Biochemist: The target is a bacterial GIY-YIG catalytic domain-containing protein: MIVKAIELRNKENLQKIKKVPGYYKWWAKRTELDIILTELNVKFDDVKSSIETKSGMFCIYVGIAVKESIRDRLNWHVNDKHTESSVKYGTLSTLRQSIASIVAHNQYDKEATDNFIDKLEVEYFFNDNPIKSTDAKNELTDIEKQLLQEHLRVLNIRDNNHPCAKEIKKELKRLRKISKNTAIA

The starting nanobody, numbered sequentially like the target, is: EVQLVESGGGLVQPGGSLTLSCAASGSISGFLSMAWYRQAPGKKRELVAGILSVGFTRYMDSVKGRFTISRDNAKNSVYLQMNSLRAEDTAVYYCTAASEIPTESRLVTYWGQGTLVTVSS

Structural biologist: All structures and binding outcomes here are predictions, with no measurements behind them.

Biochemist: Take methionine in place of the binder's Leu52, leucine for Ile101, aspartate for Ser105 and alanine for Leu107. On the target, Leu52 touches Asp142, Lys145 and Gln146, Ile101 grazes Phe125, and the other two hydrogen-bond to Phe126's backbone. Does this outperform the start, our reference?

Structural biologist: No, it is predicted to underperform badly. No reliable pose emerges, so contacts cannot identify a culprit.

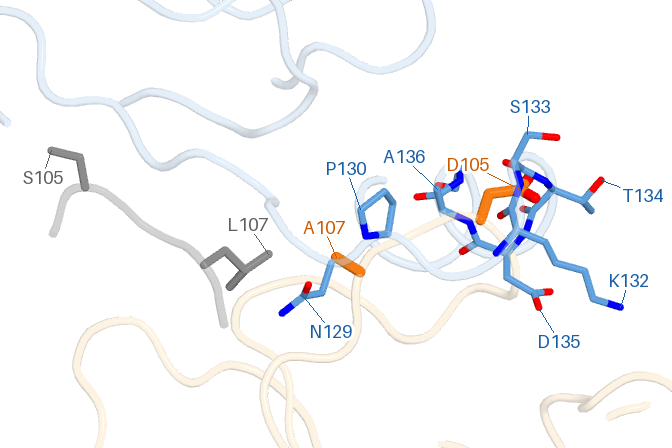
Aspartate at 105 and alanine at 107 on the reference pose, with target residues including Lys132 and Asp135 (old side chains gray, new orange, target blue). Here and below, any dashes link polar atoms that lie close in one sampled model; the text counts only contacts that most of the models share.

Biochemist: Should we expect improvement from alanine in place of both Ser53, which hydrogen-bonds to target Gln146, and Phe56, which rests against Lys145 and Gln149?

Structural biologist: No, expect a steep decline. The binder has no convincing placement, leaving the cause unclear.

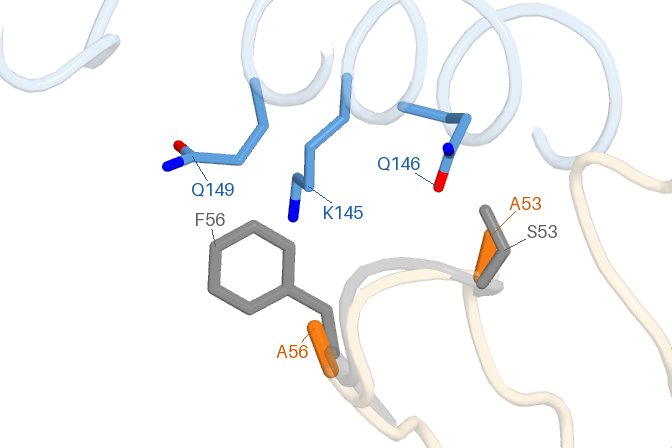
Alanines at 53 and 56 on the reference pose, with target Lys145, Gln146 and Gln149.

Biochemist: Is binding better with those same alanines, plus alanine in place of Ser99 and aspartate for Glu100? Ser99 has no steady partner; Glu100 contacts target Tyr23, Lys25 and Phe125.

Structural biologist: Yes, predicted binding is far better, making this the reference. Asp100 keeps the Tyr23 hydrogen bond and Phe125 contact but loses the Lys25 salt bridge. Only 99 and 100 differ from the previous design, so one or both account for the reversal, though the contacts don't explain how.

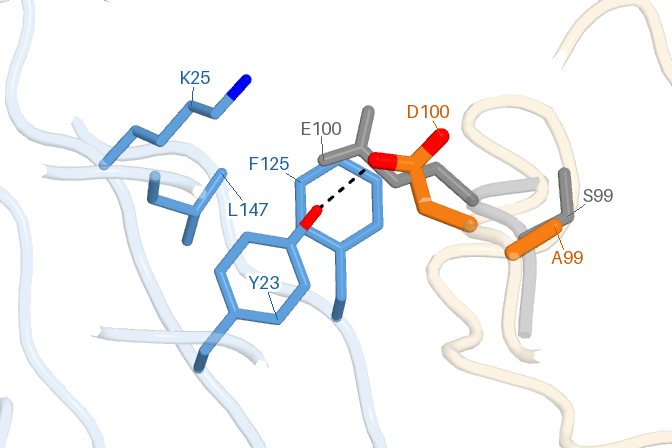
Aspartate at 100 and alanine at 99, with target Tyr23, Lys25 and Phe125.

Biochemist: Leu32 touches target Ile143 and Gln146; Thr109 hydrogen-bonds to Glu139. Does histidine in place of Leu32, with leucine for Thr109, outperform the reference?

Structural biologist: No, it is predicted to underperform. His32 retains only Ile143, and Leu109 meets Glu139 without a hydrogen bond. Either loss could matter.

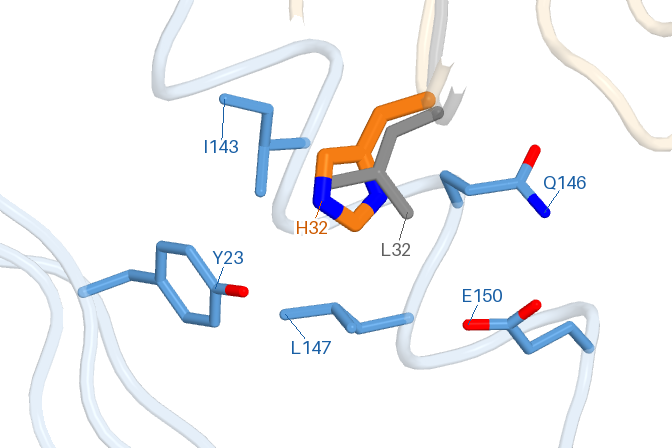
Histidine at 32, with target Ile143 and Gln146.

Biochemist: Should valine in place of Leu32, asparagine for both Leu52 and Val54, and histidine for Ala56 help? All four line the target helix between Asp142 and Glu150, Ala56 only loosely.

Structural biologist: No, expect a large decline. There is no dependable pose; perhaps polar asparagines replace hydrophobic packing poorly.

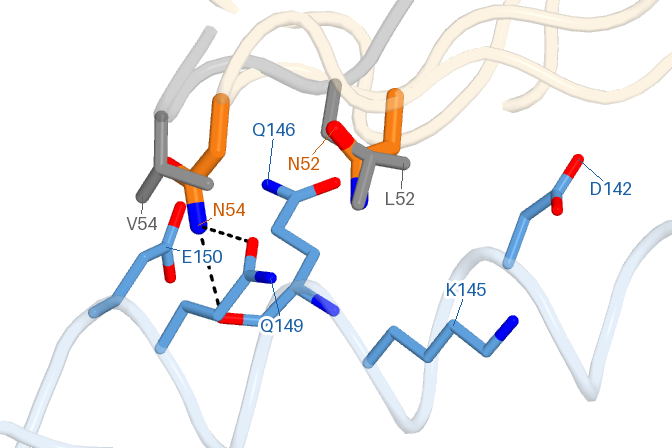
Asparagines at 52 and 54, with target Asp142, Gln146 and Glu150.

Biochemist: Is binding better with threonine in place of Leu52, on that helix, and serine for Thr109, beside target Glu139?

Structural biologist: No, it is modelled as far worse. Ser109 keeps the hydrogen bond, but Thr52 loses target Lys145 and binder Leu32 loses Gln146, suggesting looser helix packing.

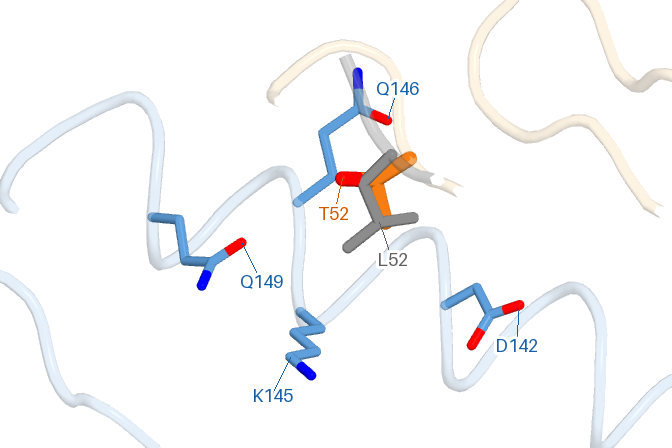
Threonine at 52, with target Asp142, Lys145 and Gln146.

Biochemist: Ala56 grazes target Lys145 and Gln149; Leu107 lies against Tyr23, Asn127 and Ile143. Does leucine in place of Ala56, with isoleucine for Leu107, beat the reference?

Structural biologist: No, it is predicted to do worse. Leu56 only brushes Gln149, while Ile107 adds packing against Phe126, so the contacts offer no clear reason.

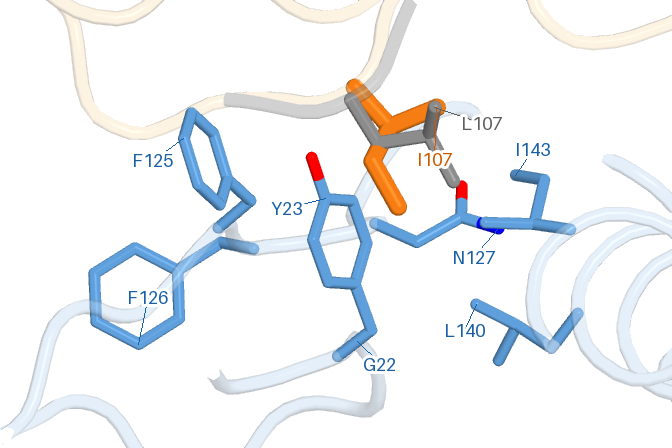
Isoleucine at 107, with target Tyr23, Phe126 and Ile143.

Biochemist: Should we expect gains from arginine in place of Ser33 and methionine for Ser105? Ser33 skims target Ile143; Ser105 hydrogen-bonds to Met1 and Phe126.

Structural biologist: Yes, improvement is expected, and both carry forward. Arg33 lies along target Glu139 and Ile143 and forms a salt bridge with Asp142, while Met105 adds Tyr124. A positive charge plausibly suits this acidic patch, though neither substitution is isolated.

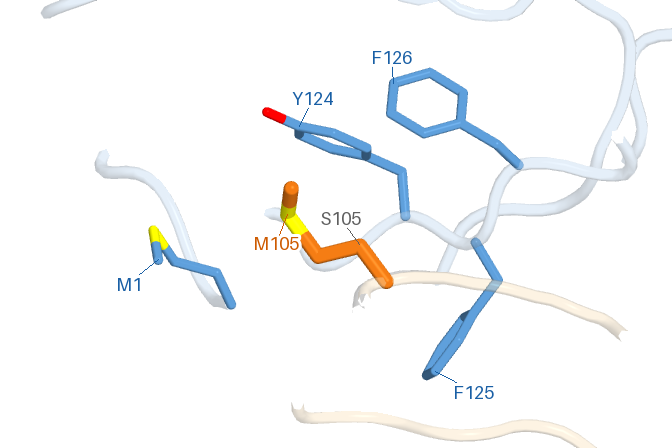
Methionine at 105, with target Met1, Tyr124 and Phe126.

Biochemist: Is binding better with serine in place of that bridging Arg33 and proline for Ala53, whose backbone hydrogen-bonds to target Gln146?

Structural biologist: No, it is computed to be far worse, with no trustworthy pose. Serine cannot form the salt bridge, and proline may distort the loop.

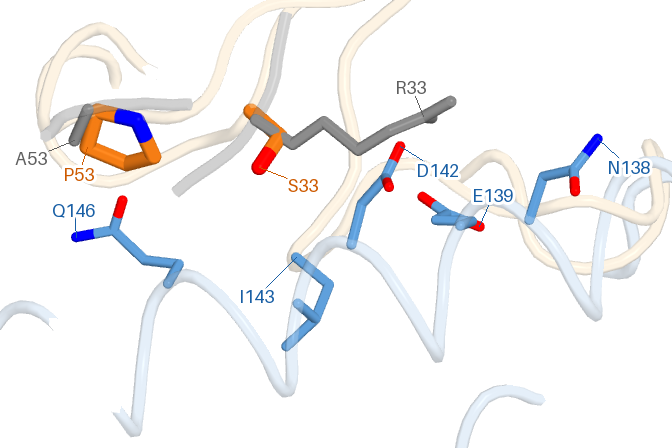
Serine at 33 and proline at 53 on the reference pose, with target Asp142 and Gln146.

Biochemist: Val54 touches target Gln146, Gln149 and Glu150; Thr109 touches Glu139. Does leucine in place of Val54, with asparagine for Thr109, outperform the reference?

Structural biologist: No, it is predicted to fall far short. Both keep their partners, although Asn109 only hydrogen-bonds and some packing shifts elsewhere. That hardly explains so large a drop.

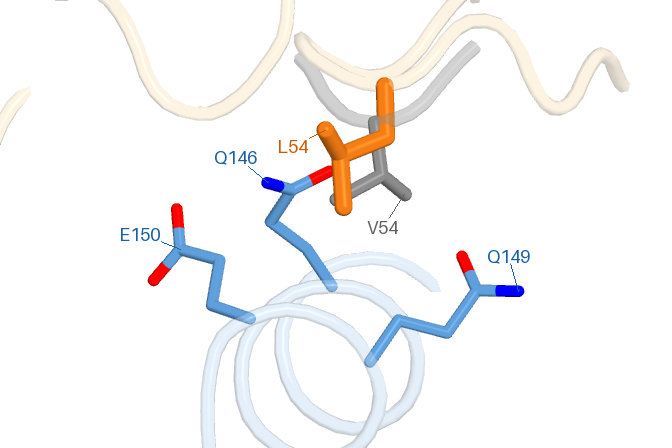
Leucine at 54, with target Gln146, Gln149 and Glu150.

Biochemist: Should proline in place of Asp100 and serine for Met105 help? Asp100 contacts target Tyr23 and Phe125; Met105 contacts Met1, Tyr124 and Phe126.

Structural biologist: Yes, expect improvement; this becomes the reference. Pro100 keeps only Phe125, Ser105 hydrogen-bonds to Met1's backbone again, and framework Lys44 and Arg45 gain target Thr134. Proline may stiffen CDR3 usefully, but either substitution could be responsible.

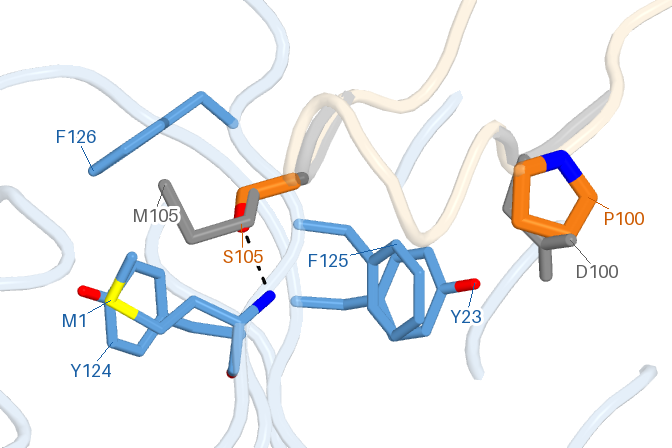
Serine at 105 and proline at 100, with target Met1, Phe125 and Phe126.

Biochemist: Is binding better with aspartate in place of Leu52, glycine for Arg58, alanine for Pro100 and glutamate for Arg106? On the target, Leu52 meets the helix, Pro100 meets Phe125, Arg58 pairs with Asp135 and Asp142, and Arg106 with Asp128.

Structural biologist: No, predicted binding is far worse, without a settled pose. Removing salt bridges and setting acids against acids probably both hurt.

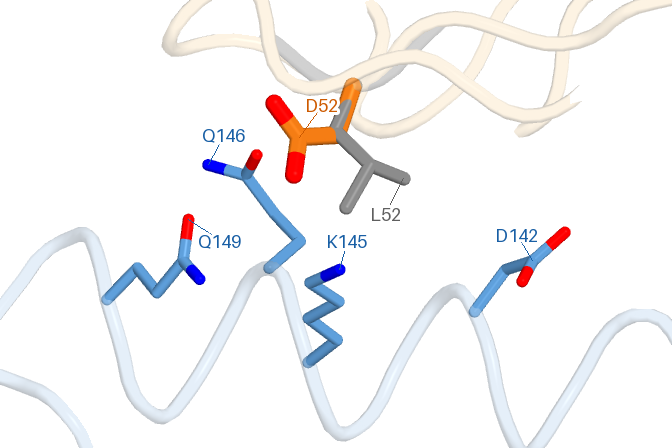
Aspartate at 52 on the reference pose, with target Asp142 and Lys145.

Biochemist: Does histidine in place of Val54, on the helix, with valine for Ser105, hydrogen-bonded to target Met1, beat the reference?

Structural biologist: No, it is modelled as much weaker. His54 loses target Gln149 and the Gln146 hydrogen bond, and Val105 lacks a hydroxyl for Met1. Histidine may fit the helix poorly.

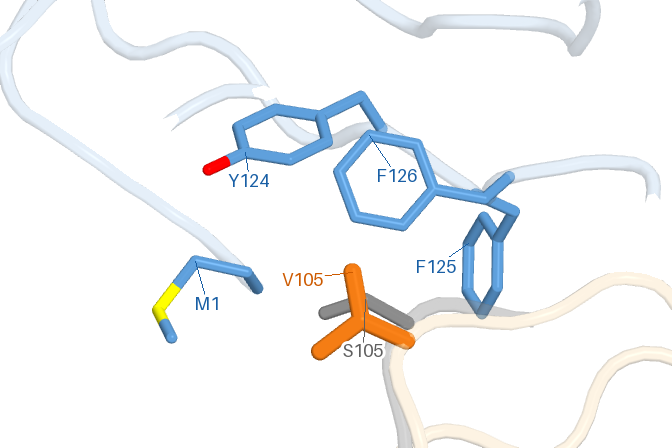
Valine at 105, with target Met1, Tyr124 and Phe126.

Biochemist: Should leucine in place of both Arg33 and Val54, tyrosine for Thr96 and phenylalanine for Leu107 improve things? The first two grip the target helix, Thr96 grazes Ile131, and Leu107 sits against Tyr23 and Ile143.

Structural biologist: No, expect a sharp decline. Phe107 touches more residues and Tyr96 hydrogen-bonds to target Glu139, but Leu33 loses the salt bridge, Leu54 keeps only Gln149, and the framework releases Thr134. Those losses seem to outweigh the gains.

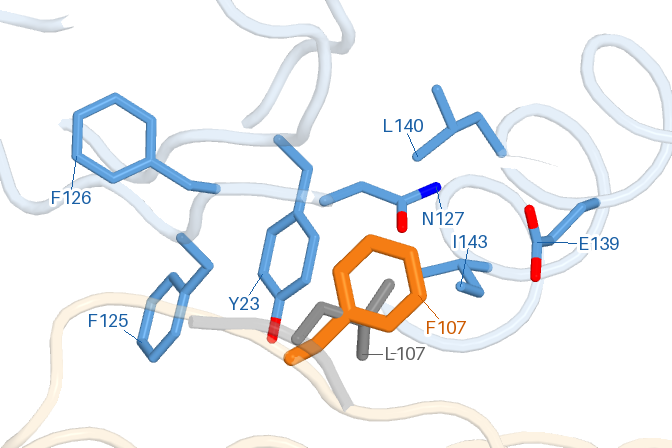
Phenylalanine at 107, with target Tyr23, Leu140 and Ile143.

Biochemist: Is binding better with serine in place of Ala53, backbone-bonded to target Gln146, and threonine for Ala56, which skims Lys145 and Gln149?

Structural biologist: No, it is predicted to be about the same, so the reference stays. Ser53 keeps the backbone bond. Thr56 hydrogen-bonds to Gln149, perhaps merely replacing a bond to water.

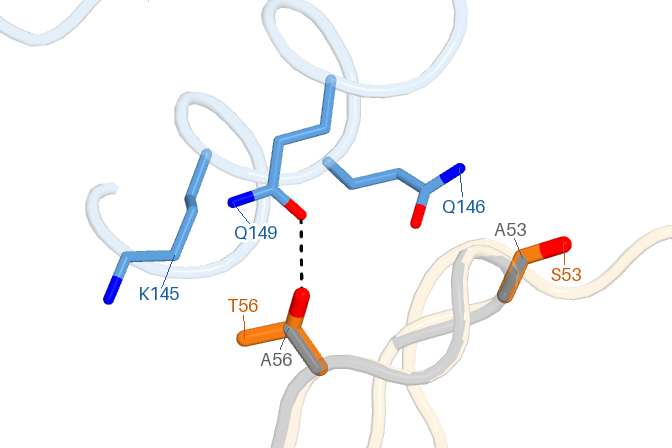
Threonine at 56 and serine at 53, with target Gln146 and Gln149.

Biochemist: Does alanine in place of Val54, on the helix, with histidine for Arg58, paired with target Asp135 and Asp142, outperform the reference?

Structural biologist: No, it is predicted to underperform. Ala54 packs only against Gln149, and His58 hydrogen-bonds to Asp142 without either salt bridge. Lost bulk and charge may both contribute.

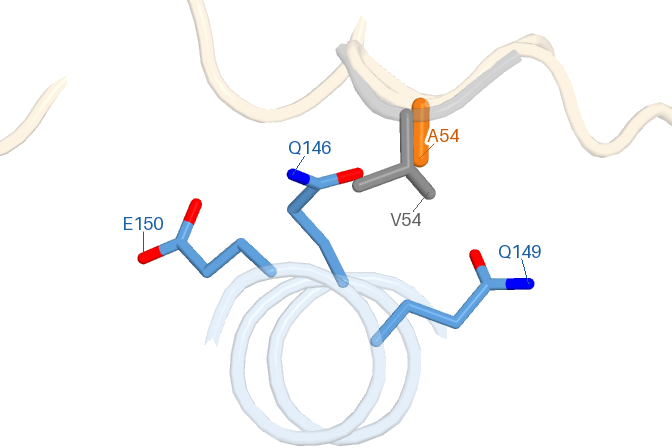
Alanine at 54, with target Gln146, Gln149 and Glu150.

Biochemist: Should we expect improvement from glycine in place of Leu32, asparagine for Ser105, histidine for Arg106 and arginine for Leu107? Both leucines touch target Ile143, Ser105 bonds to Met1 and Phe126, and Arg106 pairs with Asp128.

Structural biologist: No, expect a large decline, with no credible pose. One possible cause is arginine's charge in a hydrophobic site.

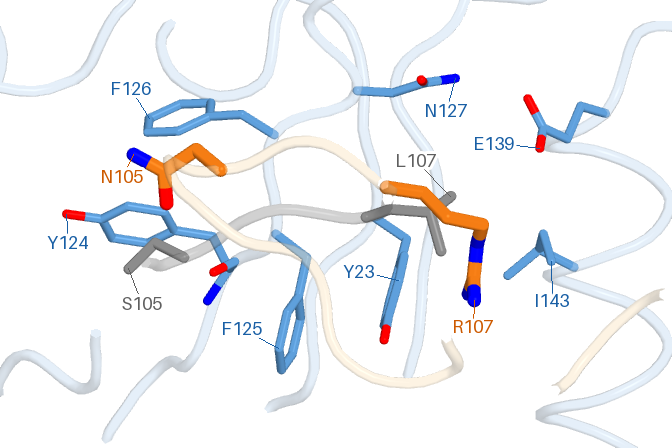
Arginine at 107 and asparagine at 105 on the reference pose, with target Tyr23, Phe126 and Ile143.

Biochemist: Which design is best overall?

Structural biologist: The one carrying Arg33, Ala53, Ala56, Ala99 and Pro100, predicted to bind far better than the start, with a confidently modelled interface: EVQLVESGGGLVQPGGSLTLSCAASGSISGFLRMAWYRQAPGKKRELVAGILAVGATRYMDSVKGRFTISRDNAKNSVYLQMNSLRAEDTAVYYCTAAAPIPTESRLVTYWGQGTLVTVSS

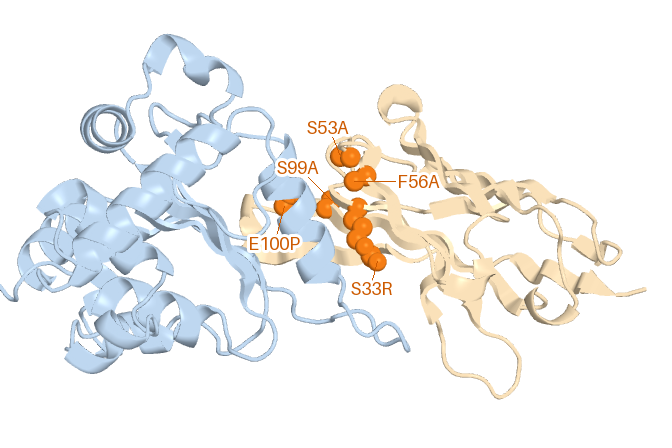
The final complex, target pale blue and binder pale orange, with side chains differing from the start as orange spheres.

Biochemist: What does this target want from a binder?

Structural biologist: The predictions favor aliphatic side chains along its helix: binder Leu32, Leu52 and Val54, with Leu107 against target Tyr23 and Ile143. They favor arginines at 33, 58 and 106 facing its aspartates. In CDR3, Pro100 and Pro102 cover target Phe125, Ser105 and Leu107 pair with Phe126's backbone, and Thr109 hydrogen-bonds to Glu139. Framework aromatics Tyr37 and Trp111 cover target Ile131, while small residues suffice at binder positions 53 and 56.

They disfavor removing those arginines, placing acids near the target's aspartates, proline at 53, and changing size, shape or polarity at 32, 52, 54 or 107. Because the substitutions come in groups, each single-position preference remains an inference.